Client: Here is the target, a bacterial DUF2630 family protein: MRFADDATIEAYREAWSAWQKQLDHLHRVFLDGEPIRPDQLKGLLGREARAKERWEAARRKLLGLDSPLAEPGGKPAEGGNPFK

And the starting antibody Fv: VH: QVQLVQSGAEVKKPGASVKVSCKAFGYTFTDHWTHWVRQAPGQGLEWVGWINPGLGVTRYAQKFQGRVTMTRDTSISTAYMELSRLRSDDTAVYYCARYDTTESYAIDSWGQGTMVTVSS VL: DIQMTQSPSSVSASVGDRVTIACQASQYINWGVNWYQQRPGKAPQLLIYAASNLHSGVPSRFSGSGSGTDFTLTINSLQPEDFATYYCQQDFDTPWTFGGGTKLEIK

Co-folded model of the target and the binder:
């Protein structure tokens, strides 16, 4: 049984991989003492944060949480959940 | 005044191991990463890895993972690189080098190099 | 891994000439490039760090430029002591990688 089309599955795999790469770099610097030039540190933090956001979006789409009827947090998309 | 002095040349047979030493002078050894870089005869530079001498944490290039071990003895300001299961294509000059953590944040001082020859 | 493609592999030039050496990264690396000089039989020496900063004691005829993926080292008014091989090196992410080198021959 497939819950999403191939394009959605592939987008998720790519976003997960991209985030894991940045998170690994962040852990190497902050946990393992890998050197980083001070002027590159903000860029690393930004890349990790953006990659995490893209993964979260891809996860929501994979899990069907972007639809108005399945959207978490209680706020419907435009057109609304009639049961609010 | 910054100086790195390496151990002497080594001749090894395939399958053996070699351990190269690198003694640091003129700086606080534990404040700067020590890198190892090799150069095969007539070829370019290849990064092997680094050690943080304060923490003892290491990172190796993937092609050396499982064959290289970098250690240090902070009491004598000395870094070591050991390479095992030697092959003829490991024949190279092995350099240790200081990564500067105060201004350049780059490798700014190199040892004189240690020739390691692997031959049958 | 980040590949550093260096060109040319060798160059012949006369004393007083201007020489430019190029280095290209396989991905965006900001200004995370250093340049080294290696004279025959000697260890490498740092020339330029962070793409464009001249290391202490390096003559002002050396300069570096570039960001992103394309970087250059320029030697103005070439001198006899500049006979050497030059390497770029990225330090944006491990493994740190070097260009293939440029051998500068002086005629």
């Amino acid at each position: 049984m497939r819950f999403a089309d191939d394009a959605t599955i592939e987008a998720y795999r790519e976003a997960w991989s991209a985030w894991q790469k940045q998170l690994d770099h962040l852990h190497r610097v902050f946990l393992d003492g890998e050197p980083i030039r001070p002027d590159q540190l903000k860029g690393l933090l930004g890349r990790e944060a953006r990659a995490k956001e893209r993964w979260e979006a891809a996860r929501r789409k994979l899990l069907g949480l972007d639809s108005p009827l399945a959207e978490p947090g209680g706020k419907p998309a435009e057109g609304g959940n009639p049961f609010k | 005044q910054v100086q790195l002095v390496q151990s002497g040349a080594e001749v090894k047979k395939p399958g053996a191991s070699v351990k190269v030493s690198c003694k640091a002078f003129g700086y606080t050894f534990t404040d700067h990463w020590t890198h190892w870089v090799r150069q095969a005869p007539g070829q370019g530079l290849e990064w092997v890895g680094w050690i943080n001498p304060g923490l003892g944490v290491t990172r190796y290039a993937q092609k050396f993972q499982g064959r290289v071990t970098m250690t240090r003895d902070t009491s004598i300001s000395t870094a070591y690189m050991e390479l095992s299961r030697l092959r003829s294509d490991d024949t190279a000059v092995y350099y240790c080098a200081r990564y500067d953590t105060t201004e350049s944040y780059a490798i700014d001082s190199w040892g004189q190099g240690t020739m390691v020859t692997v031959s049958s | 891994d980040i590949q550093m493609t260096q060109s040319p592999s060798s160059v012949s030039a006369s004393v007083g000439d201007r020489v430019t050496i190029a280095c290209q990264a396989s991905q965006y690396i900001n200004w995370g490039v250093n340049w080294y000089q290696q004279r025959p039989g000697k260890a490498p020496q740092l020339l330029i760090y962070a793409a464009s900063n001249l290391h202490s004691g390096v003559p002002s005829r050396f300069s570096g430029s570039g960001s992103g993926t394309d970087f250059t080292l320029t030697i103005n008014s070439l001198q006899p002591e500049d006979f050497a091989t030059y390497y770029c090196q990225q330090d944006f992410d491990t493994p740190w990688t070097f260009g293939g080198g440029t051998k500068l021959e002086i005629k």

Where do they meet?

Consultant: The site centres on the target's Gly33 to Arg37 loop and its flanking helices. Every structure and outcome here is a computed prediction, with nothing measured. HC and LC mark the antibody's heavy and light chains, each numbered sequentially; unprefixed residues are the target's.

Client: How does the first candidate, HC p.Tyr99Ile with LC p.Asp93Tyr, fare?

Consultant: It is predicted to be neutral, so the start remains the running best. HC Ile99 still meets Pro35. LC Tyr93 trades a salt bridge to Arg28 for a hydrogen bond to the Lys21 backbone and removes a like charge near Glu34, changes that may cancel.

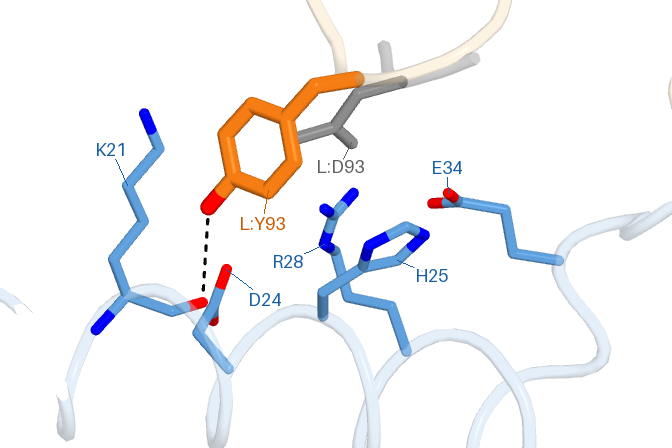
LC p.Asp93Tyr near Lys21, His25 and Arg28, with the old side chain gray, the new one orange and target residues blue. Each close-up shows one of several predicted models, with close polar atoms joined by dashes; the discussion ignores those that don't recur across predictions.

Client: What about LC p.Phe92Leu with LC p.Asp93His?

Consultant: That scores below the running best. The original residues contact Arg47, His25 and Arg28, but their replacements cannot be placed reliably, and neither can be blamed alone.

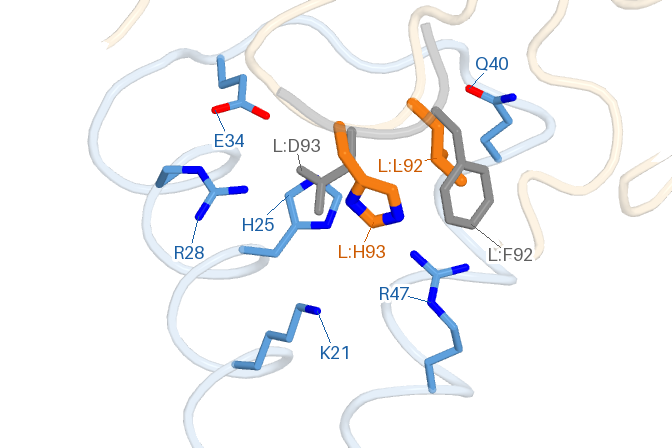
LC p.Phe92Leu and LC p.Asp93His with His25, Arg28 and Arg47.

Client: And HC p.Val57Thr with LC p.Trp31Asn?

Consultant: The pair is predicted to be beneficial and becomes the running best. Threonine is about valine's size but carries a hydroxyl, and HC Thr57 still rests against Asp32 while hydrogen bonding to its backbone. LC Asn31 hydrogen bonds to Asp39 and Gln40, where tryptophan bonds only to Asp39. HC Asn52 also gains a bond to the Gly33 backbone. Either mutation could be responsible.

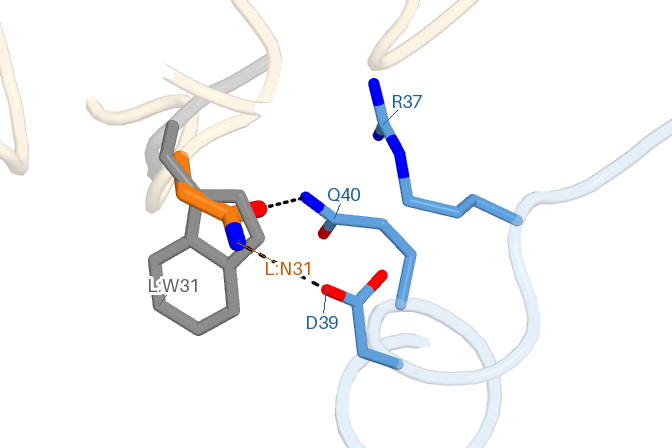
LC p.Trp31Asn beside Arg37, Asp39 and Gln40.

Client: HC p.Asn52Leu with LC p.Gly32Phe?

Consultant: Far inferior by the score, with no dependable placement. Leucine's side chain cannot make HC Asn52's bond to Gly33, and phenylalanine may crowd Arg37 and Gln40, which LC Gly32 only grazes.

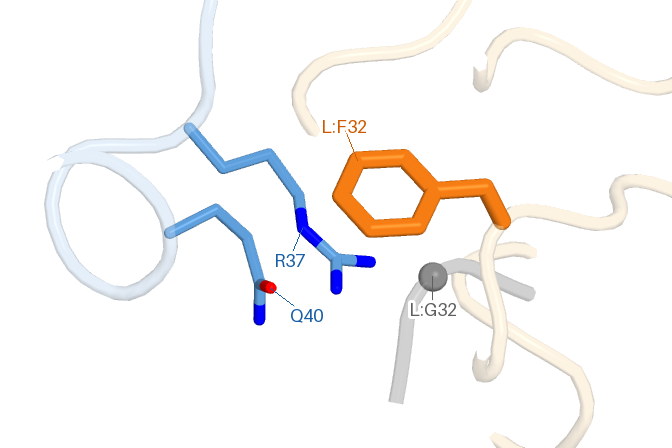
LC p.Gly32Phe beside Arg37 and Gln40.

Client: How about HC p.Arg59Tyr with HC p.Ser104Gln?

Consultant: This candidate scores far below the running best. HC Arg59 forms a salt bridge to Glu34 that tyrosine cannot, while HC Ser104 just brushes Arg37. The lost charge is a plausible cause, but the new arrangement is uncertain.

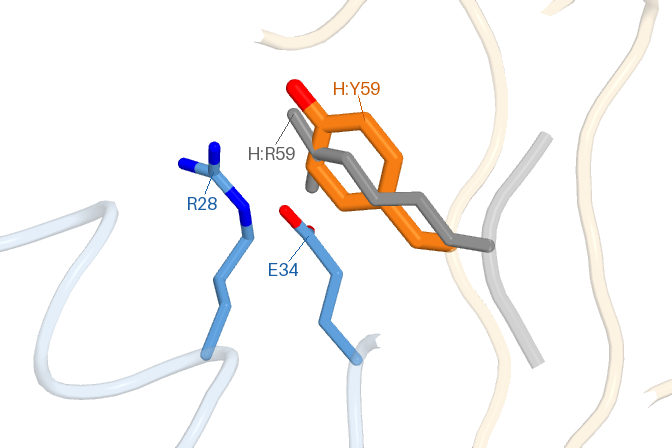
HC p.Arg59Tyr with Arg28 and Glu34.

Client: HC p.His35Ser with HC p.Trp50Lys?

Consultant: They are predicted to be strongly deleterious. HC Trp50 lies against Glu34 and Pro35, with HC His35 at the proline's edge. Losing both rings may strip away the loop's support, though no trustworthy structure confirms this.

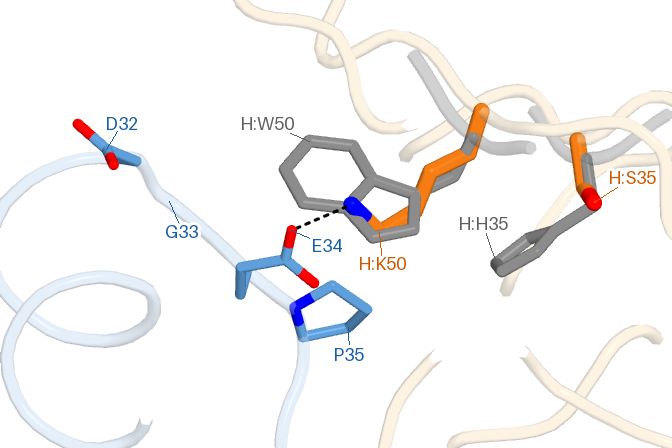
HC p.His35Ser and HC p.Trp50Lys near Glu34 and Pro35.

Client: What does HC p.Trp33Val do?

Consultant: It scores far above the running best and is carried forward. Tryptophan covers Gly33 to Pro35 and hydrogen bonds to the Gly33 backbone; valine touches only Pro35. However, HC Trp50 gains contact with Asp32 and a hydrogen bond to Glu34, suggesting that a smaller neighbour lets it settle against the loop.

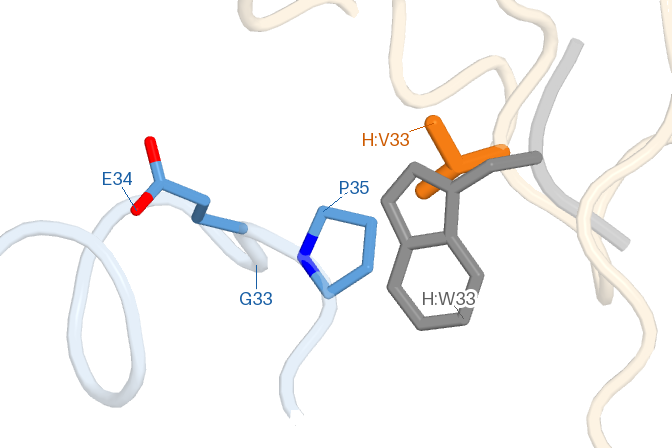
HC p.Trp33Val beside Gly33, Glu34 and Pro35.

Client: And LC p.Asp93Gly?

Consultant: It is inferior by the score. Glycine gives up the His25 contact and the Arg28 salt bridge, and HC Trp50 loses its bond to Glu34. Removing the like charge near Glu34 apparently does not compensate.

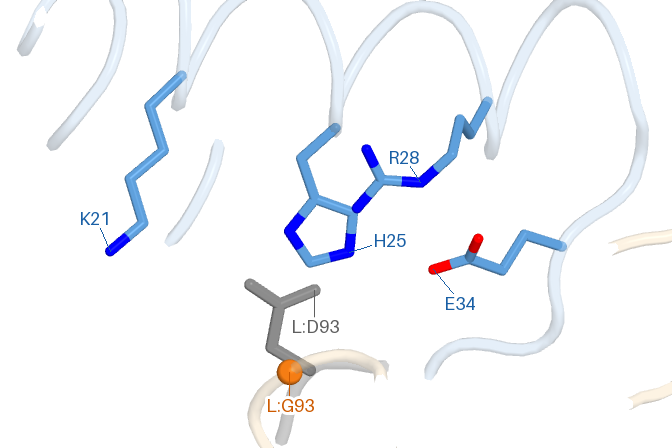
LC p.Asp93Gly with His25, Arg28 and Glu34.

Client: HC p.Trp50Asn?

Consultant: That is predicted to be deleterious. Tryptophan spans Asp32, Glu34 and Pro35, whereas asparagine scarcely reaches Pro35. The broad ring seems to matter here.

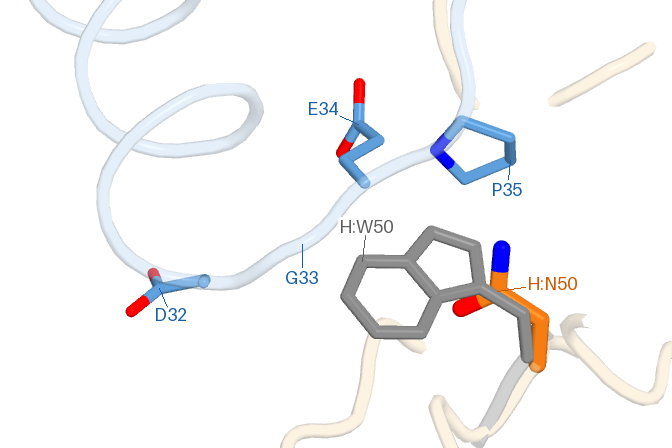
HC p.Trp50Asn near Asp32, Glu34 and Pro35.

Client: How does HC p.Tyr99Glu compare?

Consultant: It scores far below the running best. Glutamate still touches Pro35, but HC Trp50 loses its Asp32 contact and Glu34 bond. Since isoleucine appears tolerated in its earlier pairing, the likely problem is a charge against the nonpolar proline.

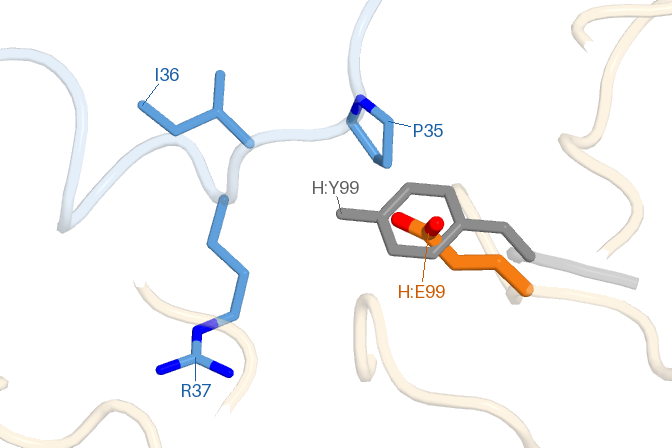
HC p.Tyr99Glu beside Pro35, Ile36 and Arg37.

Client: What about LC p.Asn30Asp?

Consultant: Superior by the score, it joins the running best. Asparagine skims Asp39 and Gln40, while aspartate makes no lasting contact. LC Asp91 gains hydrogen bonds to Gln40, as LC Asn31 and LC Phe92 let go of that residue and LC Ala50 leaves Arg37. The benefit therefore looks indirect.

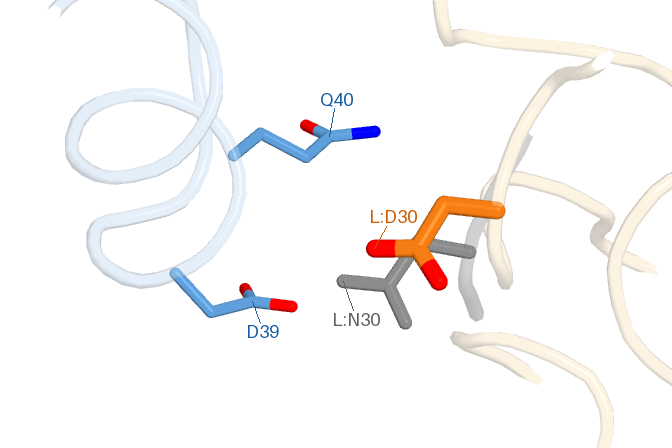
LC p.Asn30Asp with Asp39 and Gln40.

Client: HC p.Leu55Glu?

Consultant: The mutation is predicted to be deleterious. Leucine's faint contact with Asp32 and Gly33 disappears, HC Trp50 parts from Asp32, and LC Trp96 from Pro35. Repulsion between the new acid and Asp32 may shift the loop.

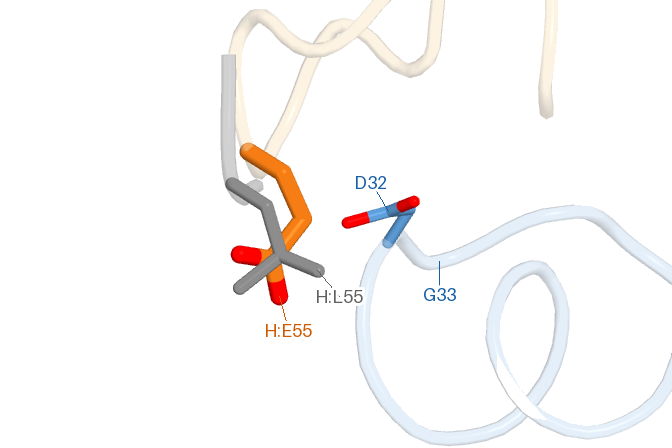
HC p.Leu55Glu near Asp32 and Gly33.

Client: And LC p.Trp96Tyr?

Consultant: It scores about level, so the running best keeps tryptophan. That ring rests on Pro35, while tyrosine only brushes Glu34 and Pro35, suggesting that close contact here is dispensable.

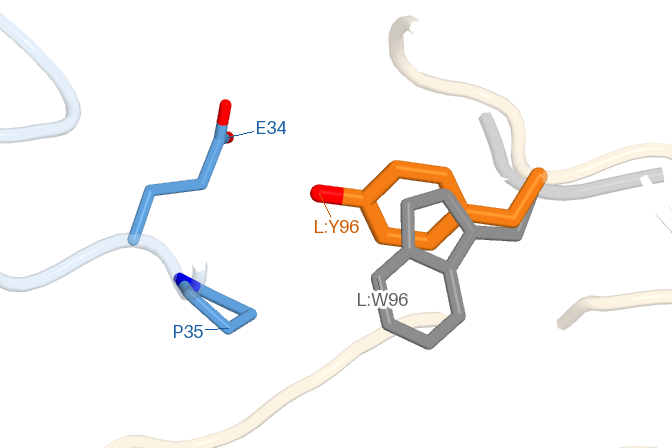
LC p.Trp96Tyr beside Glu34 and Pro35.

Client: HC p.His35Val with LC p.Asp93His?

Consultant: This candidate is far inferior by the score. LC His93 keeps the His25 contact but lacks the Arg28 salt bridge, and HC Val35 loses a light touch on Pro35. HC Trp50 also comes away from Asp32 and Pro35, and HC Arg59 loses its bridge to Glu34. Gains elsewhere seem insufficient, and the two mutations' effects cannot be separated.

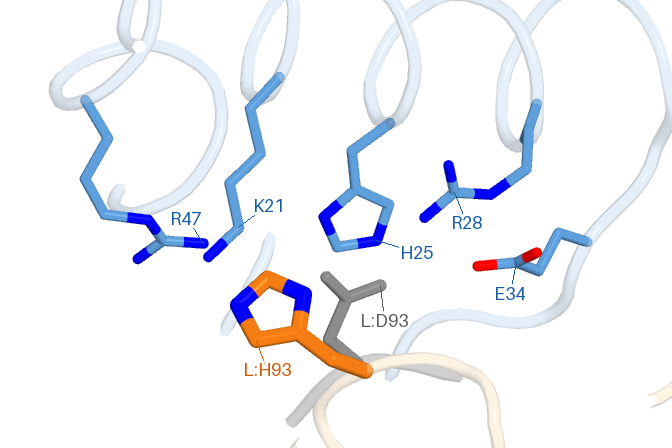
LC p.Asp93His with His25, Arg28 and Glu34.

Client: What happens with HC p.Tyr105Ile?

Consultant: It scores below the running best. Tyrosine lies across Arg37 and Pro38; isoleucine retains only Arg37, probably for want of the ring's reach.

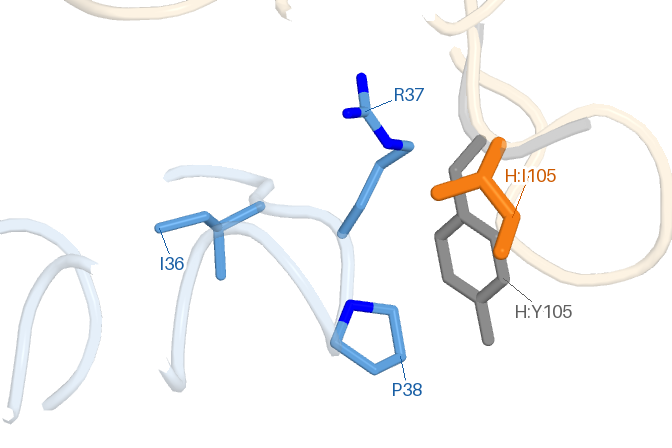
HC p.Tyr105Ile beside Arg37 and Pro38.

Client: And HC p.Thr57Arg?

Consultant: It is predicted to be deleterious. Arginine gains a salt bridge to Asp32 but forfeits threonine's hydrogen bond to that backbone, and LC Asp91 loses its backbone bond to Gln40. A short polar side chain may fit better than a long charged one.

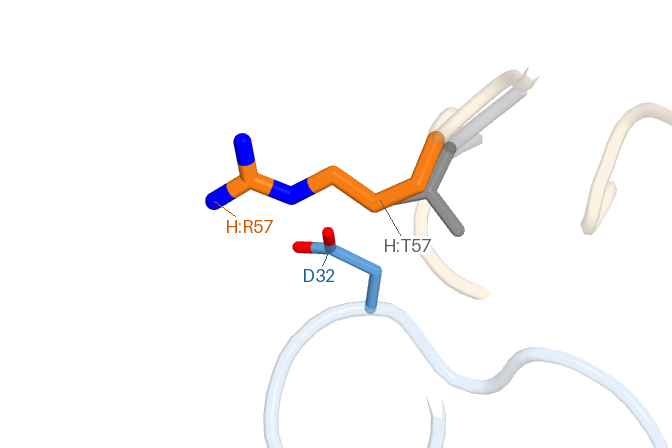
HC p.Thr57Arg with Asp32.

Client: Which design is best overall?

Consultant: The one combining HC p.Trp33Val, HC p.Val57Thr, LC p.Asn30Asp and LC p.Trp31Asn. It scores far above the start, with a confidently predicted interface. Its sequence is: VH: QVQLVQSGAEVKKPGASVKVSCKAFGYTFTDHVTHWVRQAPGQGLEWVGWINPGLGTTRYAQKFQGRVTMTRDTSISTAYMELSRLRSDDTAVYYCARYDTTESYAIDSWGQGTMVTVSS VL: DIQMTQSPSSVSASVGDRVTIACQASQYIDNGVNWYQQRPGKAPQLLIYAASNLHSGVPSRFSGSGSGTDFTLTINSLQPEDFATYYCQQDFDTPWTFGGGTKLEIK

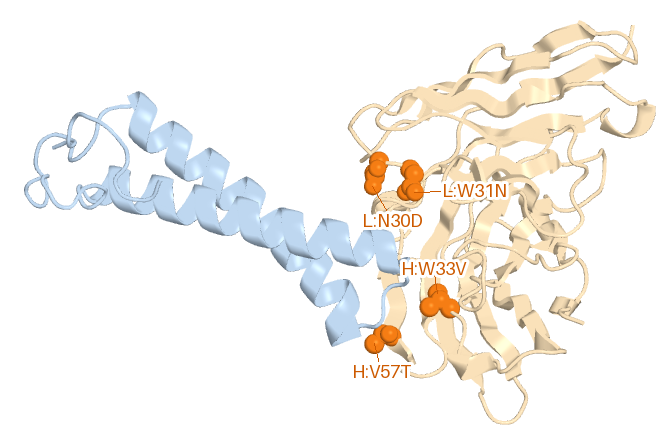
The whole complex, with the target pale blue, the antibody pale orange and side chains differing from the start as orange spheres.

Client: So what does this target want from a binder?

Consultant: The predictions favor uncharged, largely hydrophobic surroundings for Pro35: compact HC Val33, broad HC Trp50, HC Tyr99 and an aromatic at LC 96. HC Tyr105 supplies a ring across Arg37 and Pro38.

They also favor small hydrogen-bonding residues: HC Asn52 and HC Thr57 for the Gly33 and Asp32 backbone, and LC Asn31 for Arg37 and Asp39. Salt bridges join HC Arg59 to Glu34, LC Asp91 to Arg37, and LC Asp93 to Arg28, while LC Asp30 seems to help indirectly. Several of these preferences rest on paired mutations or modelled contacts alone.

They disfavor glutamate at HC 55 or 99, tryptophan at HC 33, arginine at HC 57, glycine at LC 93, and losing the ring at HC 50 or 105.